Client: How does an antibody cover a helical surface where lysines and arginines crowd around exposed hydrophobic side chains, given that burying a charge strips away its water? My target is transcription elongation factor A protein 1-like.

Target sequence: MAKNQEVEYIAKKLDKMVHKKNTDGALDLLRELKNIKMSLETLQSTRVGMSVNAVRKHSSEEEVQTLAKVLIKSWKKLLDGAEGKPEEKEKKNEDSPVRSSSTSKGSDSTEKRSVAH

Starting antibody Fv: VH: QVQLVQSGAEVKKPGASVKVSCKASGYTFTNHILNWVRQATGQGLEWMGWMKTDTGLTGYAQKFQGRVTMTRNTSISTAYMELSSLRSEDTAVYYCARELPVVSSGDSNAMDVWGQGTTVTVSS VL: QSVLTQPPSVSAAPGQKVTISCSGSSSNIGKNAVYWYQQLPGTAPKLLIYSNNKRPSGIPDRFSGSKSGTSATLGITGLQTGDEADYYCGTGDSLFGPEVVFGGGTKLTVL

Structure prediction before any mutation:
Amino acid sequence: MAKNQEVEYIAKKLDKMVHKKNTDGALDLLRELKNIKMSLETLQSTRVGMSVNAVRKHSSEEEVQTLAKVLIKSWKKLLDGAEGKPEEKEKKNEDSPVRSSSTSKGSDSTEKRSVAH
Amino acid sequence: QVQLVQSGAEVKKPGASVKVSCKASGYTFTNHILNWVRQATGQGLEWMGWMKTDTGLTGYAQKFQGRVTMTRNTSISTAYMELSSLRSEDTAVYYCARELPVVSSGDSNAMDVWGQGTTVTVSS
Amino acid sequence: QSVLTQPPSVSAAPGQKVTISCSGSSSNIGKNAVYWYQQLPGTAPKLLIYSNNKRPSGIPDRFSGSKSGTSATLGITGLQTGDEADYYCGTGDSLFGPEVVFGGGTKLTVL
Repeated sequence: MAKNQEVEYIAKKLDKMVHKKNTDGALDLLRELKNIKMSLETLQSTRVGMSVNAVRKHSSEEEVQTLAKVLIKSWKKLLDGAEGKPEEKEKKNEDSPVRSSSTSKGSDSTEKRSVAH
Repeated sequence: QVQLVQSGAEVKKPGASVKVSCKASGYTFTNHILNWVRQATGQGLEWMGWMKTDTGLTGYAQKFQGRVTMTRNTSISTAYMELSSLRSEDTAVYYCARELPVVSSGDSNAMDVWGQGTTVTVSS
Repeated sequence: QSVLTQPPSVSAAPGQKVTISCSGSSSNIGKNAVYWYQQLPGTAPKLLIYSNNKRPSGIPDRFSGSKSGTSATLGITGLQTGDEADYYCGTGDSLFGPEVVFGGGTKLTVL
């Protein structure tokens, strides 16, 4: 499918940039990835998450690090939704609608560990 | 069960090299980044580098650039770390450690499974 | 000198609570998720906390983590003698390219 091929091509370019120790242009590729509607199947088959993380680990550029983190977090929600996890999407929305409740400081979402996809 | 099993202790003289192996079992080796971390006796943890196991891409800590080489053989799910030009201050326990799955963990570099450690002693 | 600063030691009695601090900077804790390891004597480190406050499966909820600004804290309640260990915080540091940096470690004694 064209989306898989497009994502795979981007992943290969990102890996090549890290291999050559020159990530000029990585930000543009990450922006292209942000504009692709990702599916769980594409994410798993292309392993683009590992390529994006390798660029984040290699780059000293803050914008690259930040966008790479944003992408990885967004794909985590797609993976969590597909696994049928209880919704505590900690994120879907940042703005937790209410607050004043200073009682809920304990975060409780760490009791399970997922083994990789 | 998921585990990383490392090669046995090594005693080396200054100037030599050491190569430590780390065999993974119980999970898909190529789905996790592997790190190497060392710890001298009575001291803290010191990160040495990461390796993307599916392609062999690496990133080394600046301190070790030029002396460390990390490789792997995916057909036997084994990673290797070689440290050259050894000095007495390289005496330490060397650990391989698997990162949490990249997408599942979000923005963490945390290492959820560690090998048992390999003691390398460098002495004249 | 470790990049992240932890107290060298803390102690408390069985059943009590202790906290262990980890101070960093805007280039590390200020930008990156924090994780904590427990190292029992003679063993490899074990992951207790990742993503600031999440526990891997199998870690009891008496271990907790939090982060504020450039500092992080590990909390341990209901102390047991088996909790005597060294505790390390870790995170990424963005100043010289993302590297993994650790605190110097805190020895917990349960008296």

Consultant: Everything said here about binding is inferred from computed structures, with nothing measured. Numbering runs sequentially along each chain. Antibody residues are marked heavy or light, and the rest belong to the target. Each step is compared with the incumbent, the best design so far. The pose shifts every time, so explanations are tentative.

Client: What about light Ala33→Asp, in CDR-L1? The alanine has no consistent contact with the target.

Consultant: Predicted binding is stronger, and this becomes the incumbent. The aspartate finds no steady partner either, so contacts don't explain the gain. A general attraction to the basic surface is possible.

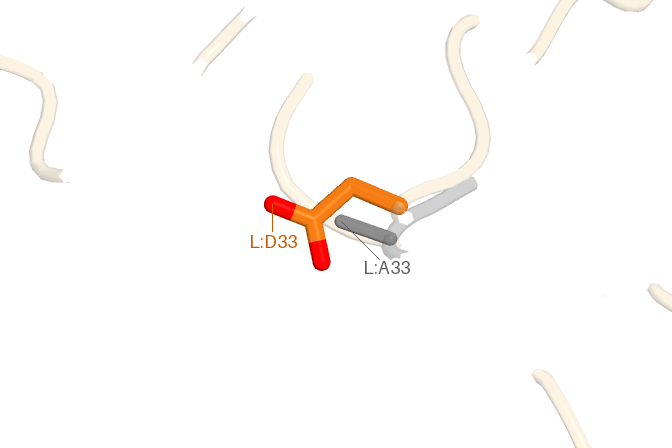
Light Ala33→Asp, with the old side chain gray and the new orange; target residues, blue in other close-ups, are too distant to appear. Each close-up shows one of several predicted models, with close polar atoms joined by dashes; a bond that most other predictions lack is treated as absent in the text.

Client: And heavy Trp50→Tyr + Val103→Trp? The CDR-H2 tryptophan rests against Ala54 and Lys57, the CDR-H3 valine against Trp75 and Leu79.

Consultant: The modelled interface deteriorates, so neither is kept. Tyrosine trades Ala54 for a hydrogen bond to His58, while the new tryptophan adds Ile72 and Lys76. Light-chain links to Glu62 and Lys69 break, suggesting that the local gains cost fit elsewhere.

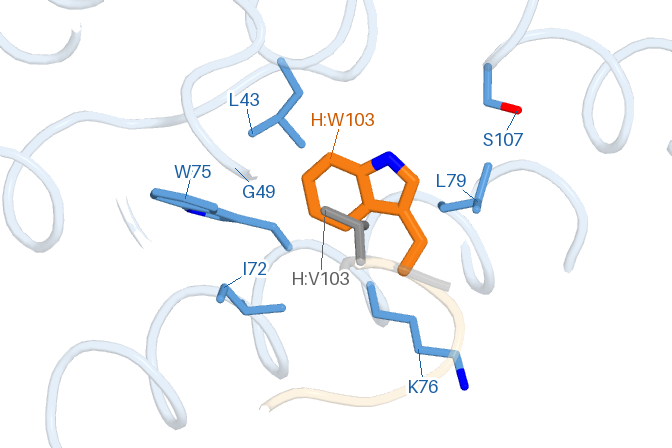
Heavy Val103→Trp with target Ile72, Trp75, Lys76 and Leu79.

Client: What about heavy Val103→Leu + Asn109→Asp? The valine touches Trp75 and Leu79, and the asparagine, also in CDR-H3, hydrogen-bonds to Arg56 and Lys57.

Consultant: The pair is predicted to boost binding and is carried forward. Leucine sits against Leu43 and Trp75, and aspartate forms salt bridges with Arg56 and Lys57. Heavy Thr58 also gains a backbone hydrogen bond to Lys21. Charge pairing, hydrophobic fit or both could be responsible.

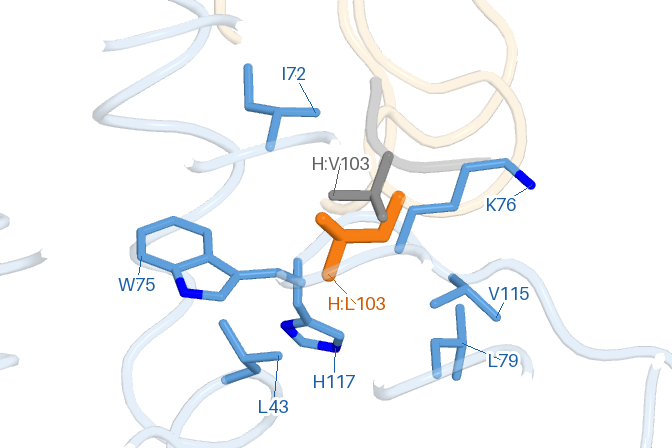
Heavy Val103→Leu with target Leu43, Ile72, Trp75 and Leu79.

Client: Suppose we take heavy Leu103→His + Ser104→Ile. The leucine meets Leu43 and Trp75, while the serine only grazes Lys76.

Consultant: Predicted binding is weaker, and the incumbent stays. Both new side chains settle on Leu79. The more polar histidine may be a poor substitute on the Leu43 and Trp75 patch, though isoleucine could share the blame.

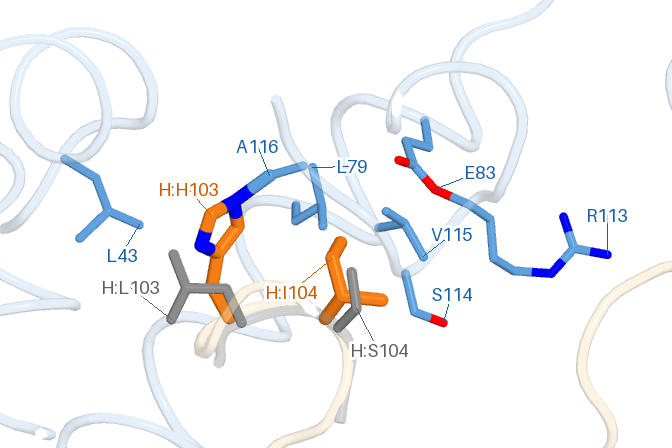
Heavy Leu103→His + Ser104→Ile with target Leu43 and Leu79.

Client: And heavy Ser105→Glu + Asp109→Glu? This CDR-H3 serine brushes Lys76, and the aspartate pairs with Arg56 and Lys57.

Consultant: That step is predicted to be harmful and is dropped. Heavy Glu105 lies against Lys76, and heavy Glu109 keeps the salt bridges, but the bond to Lys21 disappears. Perhaps the longer acid holds its partners only by displacing the antibody, although its effect isn't isolated.

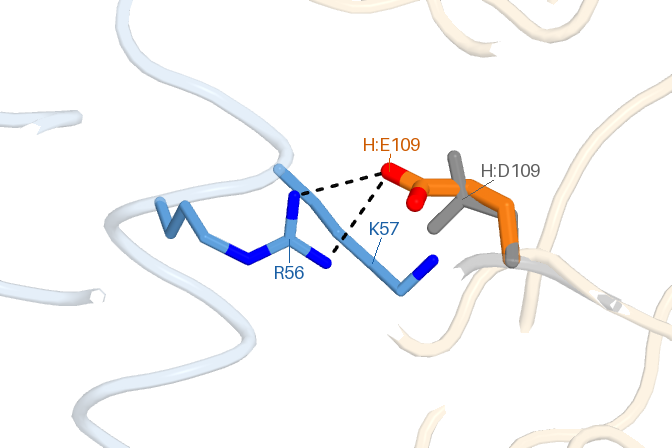
Heavy Asp109→Glu with target Arg56 and Lys57, the old binder overlaid on the new pose.

Client: How does heavy Asp109→Ser + light Gly97→Tyr fare? The aspartate bridges to Arg56 and Lys57, and the CDR-L3 glycine just reaches Ser60.

Consultant: It is less likely to bind, by the model, so the incumbent stands. Serine offers only a hydrogen bond to Lys57, tyrosine finds no lasting contact, and light Pro98 leaves Lys57. Lost charge pairing is a plausible cause, as is losing glycine's flexibility.

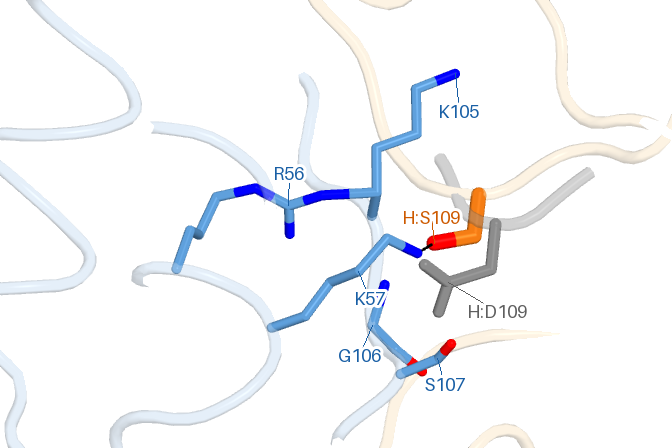
Heavy Asp109→Ser with target Arg56 and Lys57.

Client: What of heavy Asn31→Gln + light Pro98→Ser? The CDR-H1 asparagine hydrogen-bonds to Arg47 and touches Ala116. The CDR-L3 proline lies along Lys57 through Ser60.

Consultant: The pair is predicted to be harmless, but brings no advantage and isn't kept. Glutamine merely skims Arg47 and Met50, while serine retains Lys57 and hydrogen-bonds to the Arg56 backbone. Gains and losses may cancel.

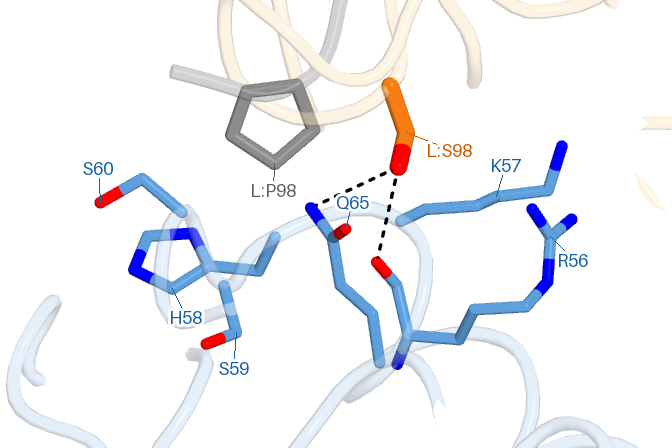
Light Pro98→Ser with target Arg56 through Ser60 and Gln65.

Client: And heavy Trp50→Gln alone, replacing the ring that covers Ala54 and Lys57?

Consultant: Predicted binding is far weaker, so tryptophan stays. Glutamine hydrogen-bonds to Lys57 but gives up the packing, and heavy Ile33 loses Lys57 too. Since tyrosine also loses Ala54, I infer that this spot favors the breadth of the indole ring.

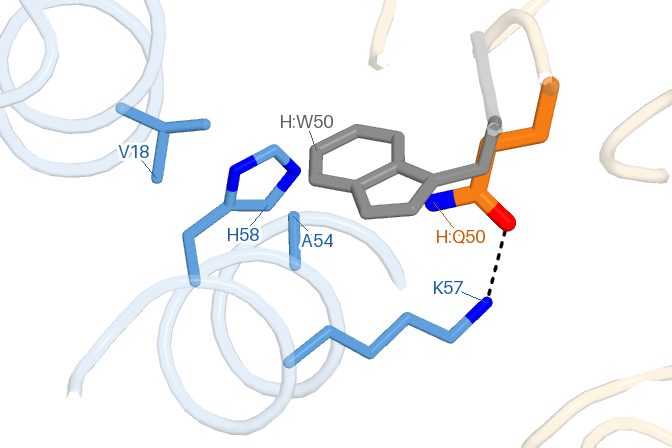
Heavy Trp50→Gln with target Val18, Ala54, Lys57 and His58.

Client: What happens with heavy Asn31→Gln + Glu99→Thr? The asparagine contacts Arg47 and Ala116, and the CDR-H3 glutamate forms a salt bridge with Lys57.

Consultant: This is predicted to diminish binding sharply, and it is discarded. Glutamine again skims Arg47 and Met50, and threonine has no stable partner. The same glutamine appears in a harmless pair, so suspicion falls on the lost salt bridge.

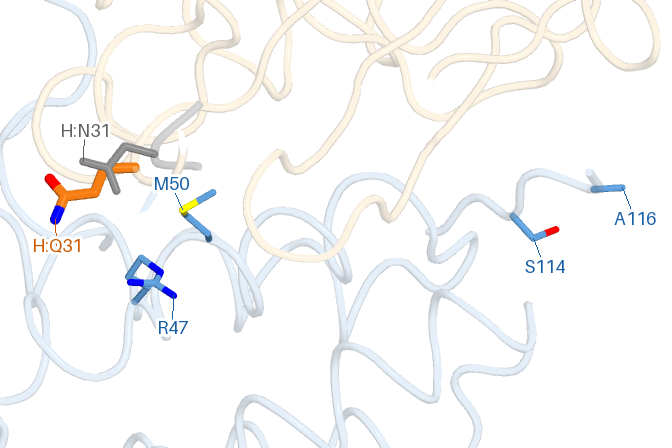
Heavy Asn31→Gln with target Arg47, Met50 and Ala116.

Client: Consider heavy Leu57→Met + light Asn32→Gln. The CDR-H2 leucine leans on Val18 and His19, and the CDR-L1 asparagine hydrogen-bonds to Lys69.

Consultant: The modelled interface deteriorates badly, leaving the incumbent in place. Yet methionine keeps those neighbors and adds Asp15, and glutamine still bonds to Lys69. The contacts don't account for the drop.

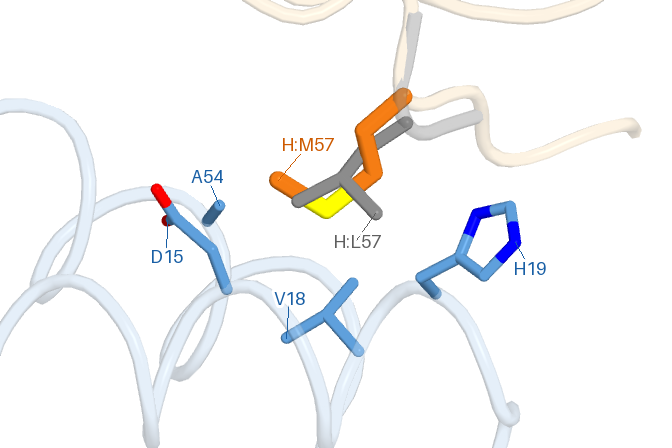
Heavy Leu57→Met with target Asp15, Val18 and His19.

Client: And heavy Asn31→Phe + Ile33→Phe, both in CDR-H1? The asparagine contacts Arg47 and Ala116, and the isoleucine touches Lys57.

Consultant: Predicted binding is far stronger, making this the incumbent. Heavy Phe31 lies against Arg47, while heavy Phe33 spreads across Met50, Asn53, Ala54 and Lys57. Flat rings can cover both hydrophobic surface and the long stems of basic side chains. That probably outweighs the polar links lost at Arg47, though the credit belongs to the pair.

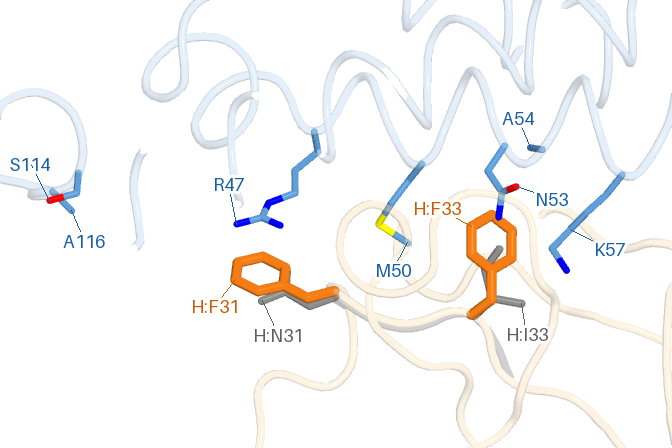
Heavy Asn31→Phe + Ile33→Phe with target Arg47, Met50, Asn53, Ala54 and Lys57.

Client: How about heavy Trp50→Tyr + Asp107→Glu? The tryptophan covers Ala54 and Lys57. The CDR-H3 aspartate touches Lys69 and pairs with Lys73.

Consultant: By the model, this variant is less likely to bind, and it is set aside. Tyrosine again swaps Ala54 for His58, glutamate moves its salt bridge to Arg56, and light Asn32 lets go of Lys69. The recurring tyrosine is suspect, but it isn't tested alone.

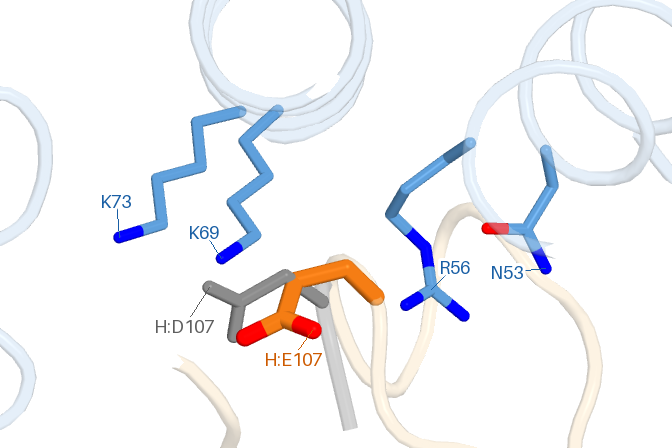
Heavy Asp107→Glu with target Arg56, Lys69 and Lys73.

Client: What comes of heavy Leu57→Pro + Val102→Ala? The leucine meets Asp15, Val18 and His19, and the CDR-H3 valine meets Met50, Asn53 and Ile72.

Consultant: Predicted binding is about the same, so the incumbent remains. Proline keeps Val18 and His19, and alanine keeps Asn53 and Ile72. New contacts from heavy Lys52 and heavy Thr55 to Asp15 may compensate for the smaller side chains.

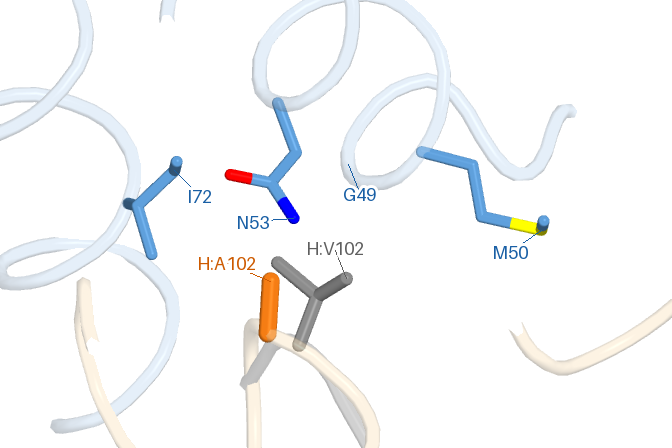
Heavy Val102→Ala with target Gly49, Met50, Asn53 and Ile72.

Client: And light Asn53→Arg + Ser94→Glu? The CDR-L2 asparagine has no regular partner, and the CDR-L3 serine hydrogen-bonds to Gln65.

Consultant: The modelled interface is essentially no better or worse, and neither replacement is adopted. Arginine scarcely reaches Glu88 and Lys89, while glutamate keeps the bond to Gln65 and rests against it. Light Lys54 comes near Lys76, where repulsion might offset any gain.

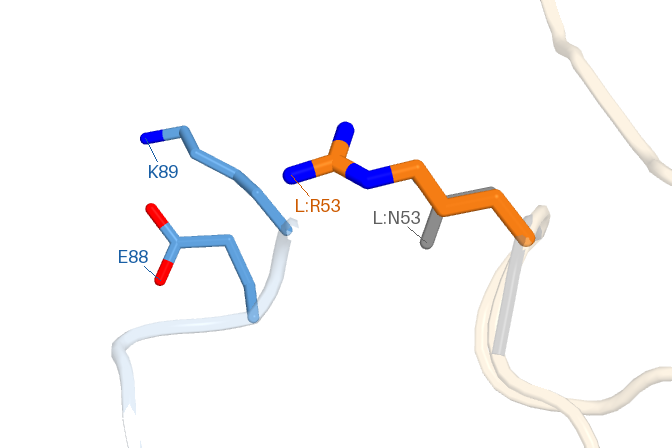
Light Asn53→Arg with target Glu88 and Lys89, the old binder overlaid on the new pose.

Client: Which design ranks highest overall?

Consultant: The one with heavy Asn31→Phe + Ile33→Phe + Val103→Leu + Asn109→Asp and light Ala33→Asp. Its predicted binding is far stronger than the starting design's, and its interface is modelled with confidence.

Its sequence: VH: QVQLVQSGAEVKKPGASVKVSCKASGYTFTFHFLNWVRQATGQGLEWMGWMKTDTGLTGYAQKFQGRVTMTRNTSISTAYMELSSLRSEDTAVYYCARELPVLSSGDSDAMDVWGQGTTVTVSS VL: QSVLTQPPSVSAAPGQKVTISCSGSSSNIGKNDVYWYQQLPGTAPKLLIYSNNKRPSGIPDRFSGSKSGTSATLGITGLQTGDEADYYCGTGDSLFGPEVVFGGGTKLTVL

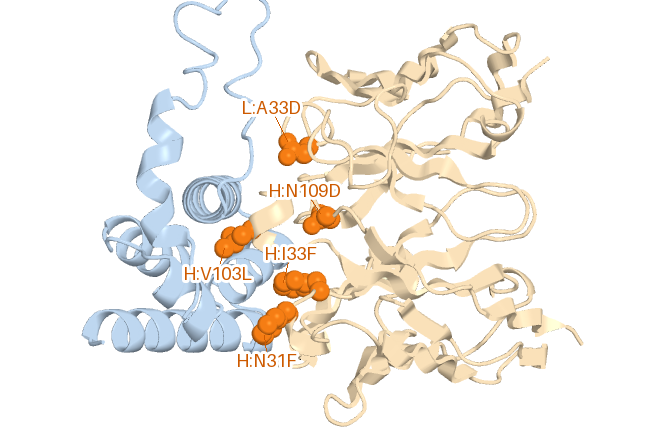
The whole final complex, with the target pale blue, the binder pale orange and side chains that differ from the start as orange spheres.

Client: So what does this target want from a binder?

Consultant: The predictions favor surrounding Lys57 with aromatic rings and acids. Heavy Trp50 and heavy Phe33 cover it and Ala54, heavy Glu99 pairs with its charge, and heavy Asp109 bridges to both it and Arg56. Farther out, the favored design sets heavy Phe31 against Arg47 and a medium-sized aliphatic side chain, heavy Leu103, against Ile72 and Trp75. The light chain supplies polar contacts to Glu62, Gln65 and Lys69, and light Asp33 is predicted to be helpful without a steady contact.

The predictions argue most directly against trading heavy Trp50 for a smaller polar residue. Paired replacements also caution against removing the acids at heavy 99 and 109, lengthening the latter, or putting rings at heavy 103. Even conservative changes at heavy 57 and light 32 can together be very costly in the model, so preserved contacts are no guarantee.